Substitutions in a minibinder against a Pseudomonas DUF4440 protein

The starting design is a helical minibinder of 76 residues, set against a DUF4440 domain-containing protein from Pseudomonas. All structures and binding effects described here come from computation, and none has been measured.

Target sequence: MTCAYRREIHHAHVAIRDWLAGDSRADALDALMARFAEDFSMVTPHGVVLDKTALGELFRSKGGTRPGLRIEIDGESLLASGVDGATLAYREIQSDAAGRSERLSTVVLHRDDEGRLYWRHLQETFCG

Starting binder sequence: SLAREFALAAYGASVAEAREIIARYLPRAERVVARDGRRNGPDLARLARFMLRFLRRNPGEPELLRRAEEVLRRVQ

Predicted complex (target, then binder):
């Protein structure tokens, strides 16, 4: 249901924040990457296409580099849903002592037969 | 491409790290412009626009800003 999708979006960003801020265990990256489908893809705010392997390498290189990072998620909107998953839009606000950024995102989440959610595709666009 | 390399390096970067990345990529862009003129214009224009968006939103590096503007001017 919609609540599970919203929870997943929020929980994934807590895990991302913790990893980037250096507030997680060294082995947390494996658990973070398990949220993404094997055929995951994304488009970054700069228009670069990444697959799951490339995203994993990016997170590995950036772990602990954002101390004090905050990530706020709001504005979730269900765009489409069915038995196999959903597409949602949301806003992501990142901030720390040095600055703030805001992006609008669209995510495709897949749901397997056991109800587990996987990130299938993510599109991000910087505000302004 | 330099724009793609920059975009990958800058994704997820802090403000301080992004400034360091710009400081690394700007001299490379300047050398390519000096060597090749407009030959790599679309890639260099993309790179310059990425850097300009950041520098305008995060003031404090007027020399980097001027240099990035000059790269864009040279390749358009």

The binder meets the target largely through its first helix and the loop that follows. Its Ala7 rests on target His46 and its Leu8 on target Val48, while its Tyr11 lies against target Thr44 and Pro45 and hydrogen-bonds to target Glu124. The backbones of binder Ala9 and Gly12 hydrogen-bond to target Lys62 and Arg66, respectively.

From the binder's second helix, Val15 touches target Ala98 and Glu17 forms a salt bridge with target Lys62. From its third, Arg46 and Phe50 meet target His46, and Arg53 reaches target Phe126 and Cys127. Each candidate is built from and compared with the reference, the best design so far, which at first is this one. Substitutions always refer to the binder.

1. Gly12Pro replaces the loop glycine whose backbone hydrogen-bonds to target Arg66. Adding it to the binder is expected to make binding far weaker. The candidate has no reliable placement on the target, so its contacts cannot be read. Proline's ring restricts the backbone and may force the loop out of a shape that fits. The starting design remains the reference.

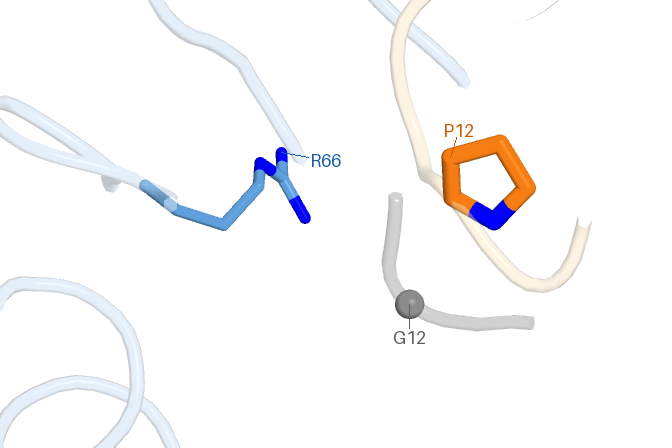
Gly12Pro beside target Arg66, with the old side chain in gray, the new one in orange and the target in blue. The close-ups each come from a single predicted structure, whose polar contacts are dashed; only those that persist from model to model count as bonds in the text.

2. Ala7Ser+Gly12Leu+Val15Pro changes residues that contact target His46, Arg66 and Ala98, respectively. With these in place, predicted binding is stronger than for the reference. Binder Ser7 stays on target His46, Leu12 trades the backbone hydrogen bond for packing against target Leu58, Phe59 and Lys62, and Pro15 spreads across target Asp96, Ala98 and Gly99. Binder Tyr11 also gains target Leu50, and binder Ser14 gains target Arg66. Covering a hydrophobic patch with leucine is a plausible source of the gain, but the substitutions arrive together and none can take the credit alone. This candidate becomes the reference.

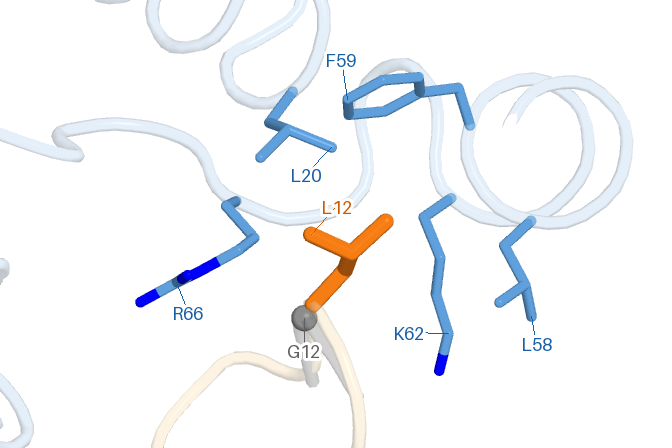
Gly12Leu among target Leu20, Leu58, Phe59, Lys62 and Arg66.

3. Asp36Glu lengthens an acidic side chain in the second helix that has no lasting contact with the target. Relative to the reference, it is predicted to be about neutral for binding. Glutamate also stays clear of the target, and keeping the same charge away from the interface probably changes little. The reference keeps Asp36.

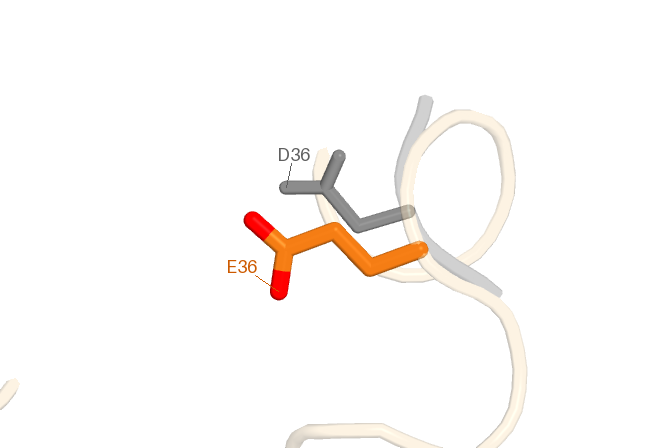
Asp36Glu, with no target residue near enough to draw.

4. Pro27Arg alters another second-helix position with no steady partner on the target. With it, the computed affinity of the binder rises. The arginine makes no steady contact either, so contacts do not explain the gain. One possibility is that removing a proline, which lacks the backbone amide hydrogen used in helical bonding, steadies the helix. Arg27 is carried forward.

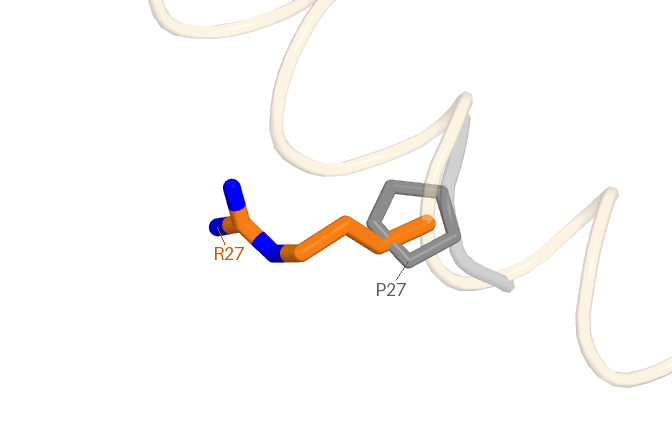
Pro27Arg, with no target residue close enough to appear.

5. Leu12Phe puts an aromatic ring where leucine sits against target Leu58, Phe59 and Lys62. Applied to this binder, it is predicted to be strongly detrimental to binding. No dependable bound arrangement emerges. Both side chains are hydrophobic, which suggests that shape matters: a larger, rigid ring may not fit where a branched chain does. Leu12 stays.

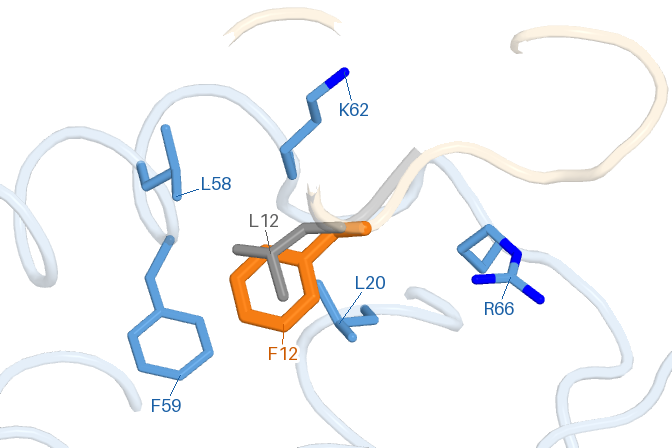
Leu12Phe with target Leu20, Leu58, Phe59, Lys62 and Arg66.

6. Ala9Ile+Ala13Gly+Arg19Ala changes an alanine whose backbone bonds to target Lys62, a loop alanine that grazes target Lys62 and Arg66, and an arginine that hydrogen-bonds to the backbone of target Ala98. Adding the set is expected to make binding much weaker. The binder can no longer be placed with confidence. Crowding by isoleucine, a looser loop and loss of the arginine's bond could each contribute, and this candidate cannot separate them. None is kept.

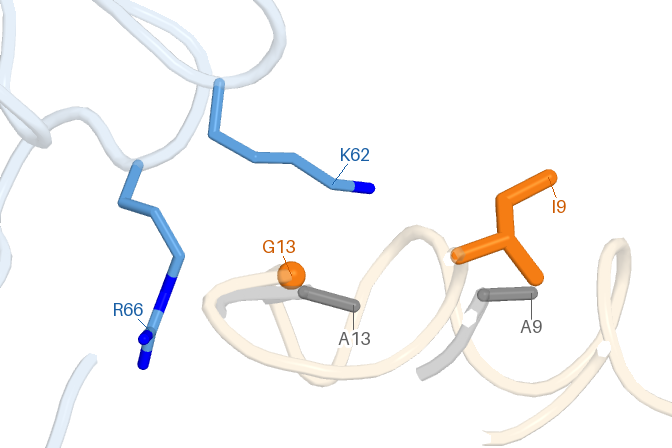
Ala9Ile and Ala13Gly near target Lys62 and Arg66.

7. Arg4His+Ala16Ser+Glu17Met replaces two residues that only brush target Val48 and Ala98, respectively, along with the glutamate paired with target Lys62. With these in place, modelled binding is far weaker than for the reference. The bound position becomes uncertain. Uncharged methionine cannot form the salt bridge, which makes it a reasonable suspect, although its effect is not isolated. The reference is unchanged.

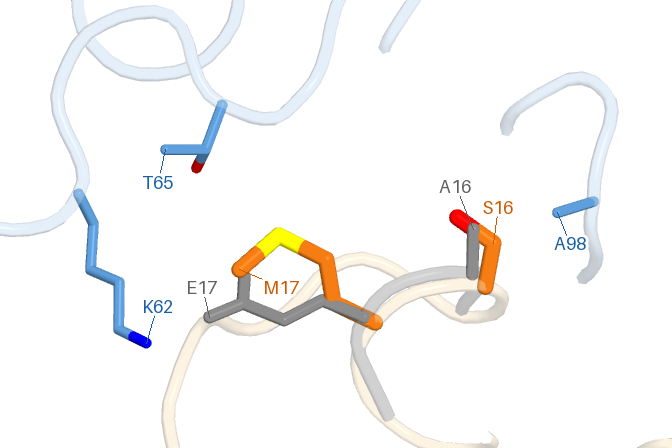
Glu17Met and Ala16Ser with target Lys62, Thr65 and Ala98.

8. Arg53Leu exchanges the third-helix arginine that lies on target Phe126 and hydrogen-bonds to the backbone of target Cys127. Compared with the reference, it is expected to be roughly neutral for binding. Leucine loses the hydrogen bond but touches target Phe126 and Gly128, and binder Arg57 gains a salt bridge with target Glu102. These gains and losses may balance. Arg53 is retained.

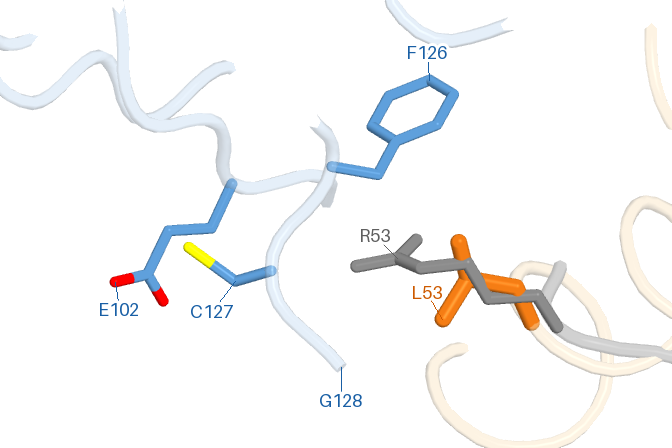
Arg53Leu beside target Glu102, Phe126, Cys127 and Gly128.

9. Leu12Asp places a short acidic side chain at the loop position facing target Leu58, Phe59 and Lys62. With it, predicted affinity falls sharply. The calculation yields no trustworthy complex. Despite the nearby lysine, the patch is largely nonpolar, and a carboxylate would probably give up its surrounding water for little return. The substitution is dropped.

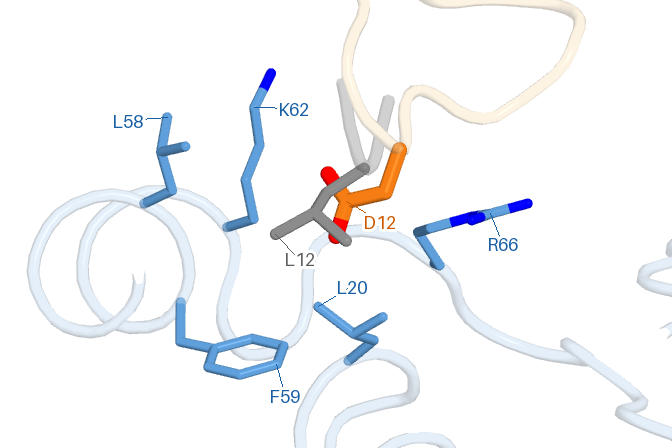
Leu12Asp laid onto the reference's pose, with target Leu20, Leu58, Phe59, Lys62 and Arg66.

10. Ser14Asp adds a negative charge at the loop residue resting on target Arg66. Applied to this binder, it is predicted to be highly detrimental to binding. Aspartate still touches target Arg66, but it also sits close to the negative charge of target Asp96, and binder Arg46 and Arg53 lose their hydrogen bonds to the target backbone. Repulsion may shift the binder, which shows why a new charge must be judged against all its neighbours. Ser14 stays.

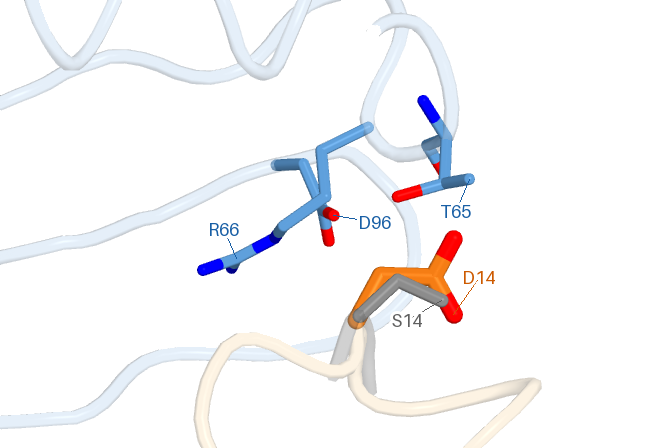
Ser14Asp with target Thr65, Arg66 and Asp96.

11. Asn58Lys changes a residue in the loop after the third helix that hydrogen-bonds to the backbone of target Arg100. Adding it is expected to make binding far weaker. Lysine bonds to the backbone of target Ala98 instead, and binder Arg19 loses its own bond there. Binder Ser14 comes away from target Arg66, and Pro15 from target Gly99. Although binder Arg53 gains a bond to the backbone of target Phe126 and binder Phe54 meets target His46, replacing the asparagine seems to unsettle the surrounding fit. The reference keeps Asn58.

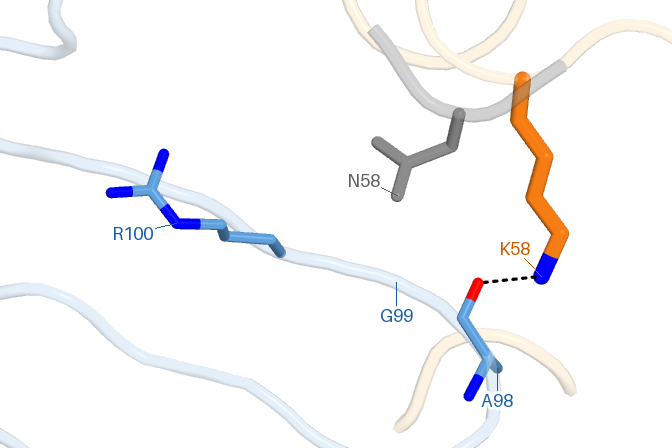
Asn58Lys near target Ala98, Gly99 and Arg100.

12. Asn58Val swaps that same partner of the target Arg100 backbone for a small nonpolar residue. With it in place, computed binding is much weaker than for the reference. Valine finds no stable contact, and the binder's Ser14, Pro15 and Arg19 lose contacts with target Arg66, Asp96 and Ala98, respectively. Since lysine and valine cause similar losses, the asparagine's hydrogen bond probably helps hold this region in register. Valine is not adopted.

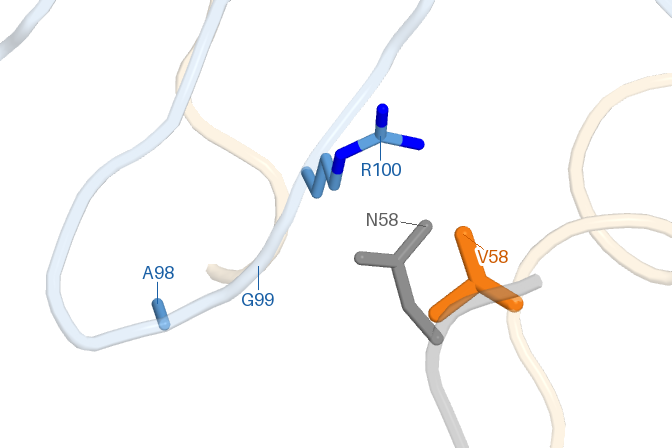
Asn58Val alongside target Ala98, Gly99 and Arg100.

13. Ala10Val enlarges a first-helix residue that makes only glancing contact with target His46. Relative to the reference, it is predicted to be beneficial for binding. Valine touches target His46 just as lightly, so the contacts offer no clear explanation. The added bulk might improve packing within the binder. Val10 joins the reference.

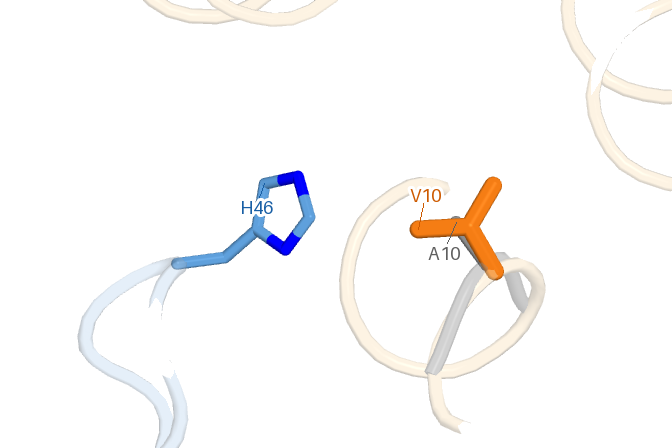
Ala10Val next to target His46.

14. Arg53Phe puts an aromatic ring in place of the arginine that meets target Phe126 and the backbone of target Cys127. With it, modelled affinity stays about where it was. Phenylalanine lies against both residues without the hydrogen bond. Arginine, leucine and phenylalanine all touch target Phe126 and fare similarly, suggesting that the charge and hydrogen bond are dispensable here. The reference keeps Arg53.

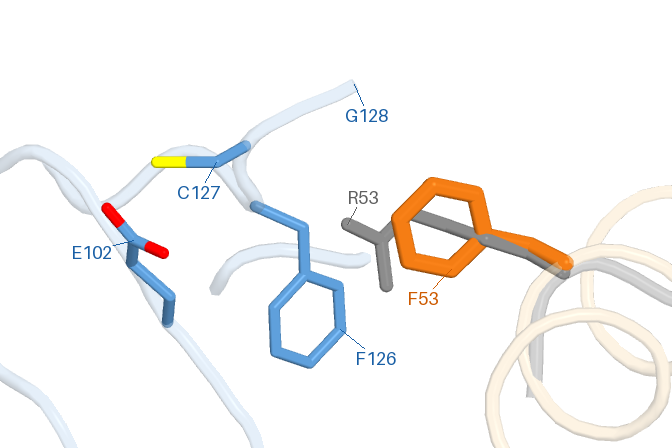
Arg53Phe with target Glu102, Phe126, Cys127 and Gly128.

15. Leu8Pro replaces the first-helix leucine that rests on target Val48. Applied to this binder, it is predicted to be severely detrimental to binding. No convincing binding mode is found. Proline probably both removes hydrophobic packing and distorts the helix leading into the binder's Tyr11 and Leu12. Leu8 is retained.

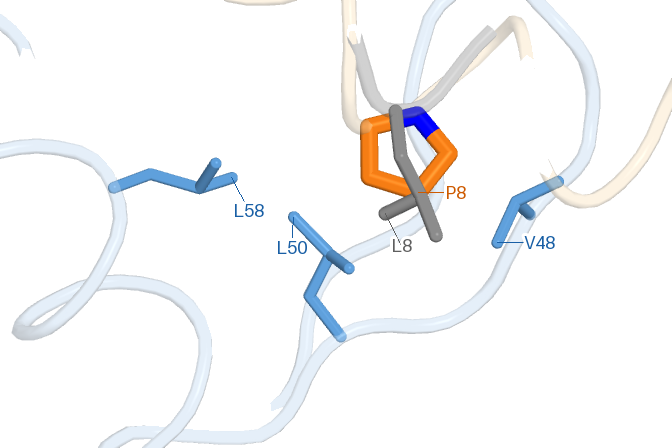
Leu8Pro near target Val48, Leu50 and Leu58.

16. Ala9Leu+Ser14Leu+Arg19Lys alters the residues that bond through the backbone to target Lys62, lean on target Arg66 and bond to the backbone of target Ala98, respectively. Adding them is expected to make binding much weaker. The candidate has no well-defined position on the target. The leucines may crowd places suited to small residues, or lysine may fail to reproduce arginine's bond, but the causes cannot be separated. The set is discarded.

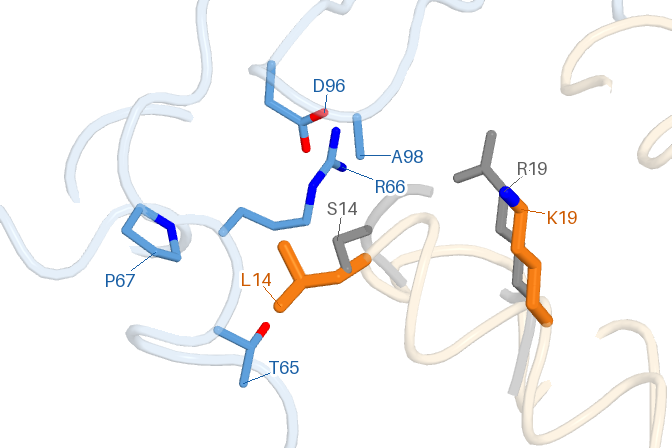
Ser14Leu and Arg19Lys with target Thr65, Arg66, Pro67, Asp96 and Ala98.

17. Leu12Glu brings a longer acidic side chain to the position packed against target Leu58, Phe59 and Lys62. With it in place, predicted binding is far weaker than for the reference. The complex is too uncertain to interpret. As with aspartate, the likely cost is a charge against nonpolar surface, which the extra reach does not appear to relieve. Leu12 remains.

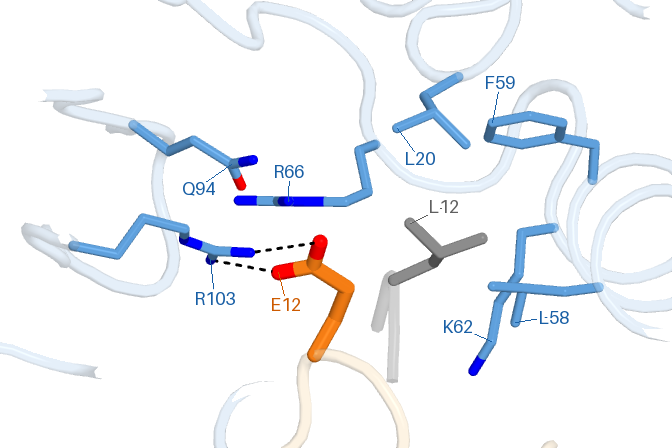
Leu12Glu among target Leu20, Leu58, Phe59, Lys62, Arg66, Gln94 and Arg103.

18. Phe50Asn trades the third-helix ring lying on target His46 for a small amide. Compared with the reference, it is expected to be strongly detrimental to binding. Asparagine still touches target His46, binder Val10 now packs there too, and binder Arg57 gains a hydrogen bond to the backbone of target Cys127. These contacts alone do not account for the loss, but a broad aromatic face may cover the histidine much better than an amide can. Phe50 stays.

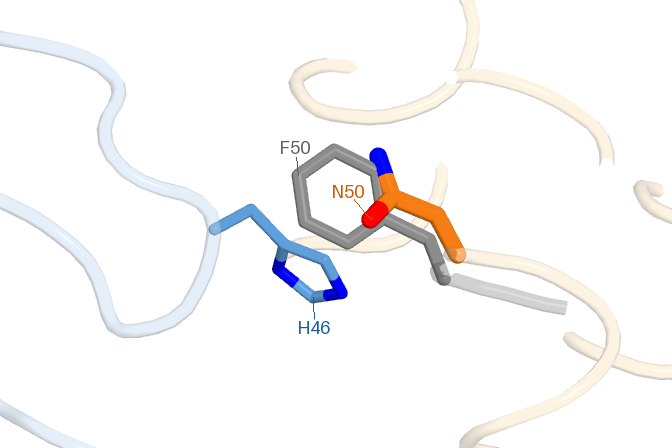
Phe50Asn beside target His46.

19. Tyr11Asn shortens the loop residue that lies across target Met42, Thr44, Pro45 and Leu50 and hydrogen-bonds to target Glu124. With it, computed affinity falls steeply. The binder cannot be reliably positioned. Asparagine can form hydrogen bonds, but it is probably too short to reach the glutamate and too small to replace the ring's packing. The reference keeps Tyr11.

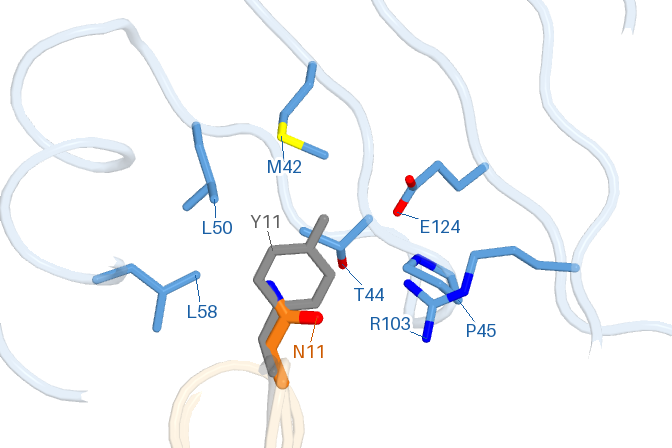
Tyr11Asn among target Met42, Thr44, Pro45, Leu50, Leu58, Arg103 and Glu124.

The best design overall is candidate 13, which carries Ala7Ser+Ala10Val+Gly12Leu+Val15Pro+Pro27Arg. It is predicted to bind far better than the starting design, and its interface is modelled with confidence.

Final binder sequence: SLAREFSLAVYLASPAEAREIIARYLRRAERVVARDGRRNGPDLARLARFMLRFLRRNPGEPELLRRAEEVLRRVQ

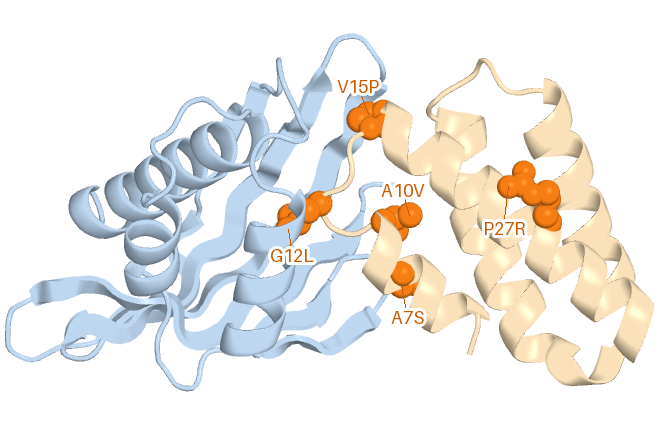
The whole final complex, with the target in pale blue, the binder in pale orange and the side chains that differ from the start as orange spheres.

For this target, the predictions favor a closely fitted, mostly hydrophobic centre. On the binder, that means leucine at position 8 against target Val48, tyrosine at 11 to combine ring packing with a bond to target Glu124, and a medium-sized aliphatic side chain, leucine, at 12 against target Leu58 and Phe59. Around this centre they favor an aromatic ring at 50 on target His46, a small uncharged residue at 14, and asparagine at 58 to bond to the backbone of target Arg100.

The binder's Val10 and Arg27 are also favored, perhaps through effects on its own fold. Its Ser7, Ala9, Pro15, Glu17 and Arg19 belong to the preferred interface, though they are only tested in combinations. Binder position 53 accepts arginine, leucine or phenylalanine against target Phe126. The predictions argue against proline at binder positions 8 and 12, an acid or phenylalanine at 12, a negative charge at 14 near target Asp96, lysine or valine at 58, and shrinking the rings at 11 or 50 to a small polar side chain.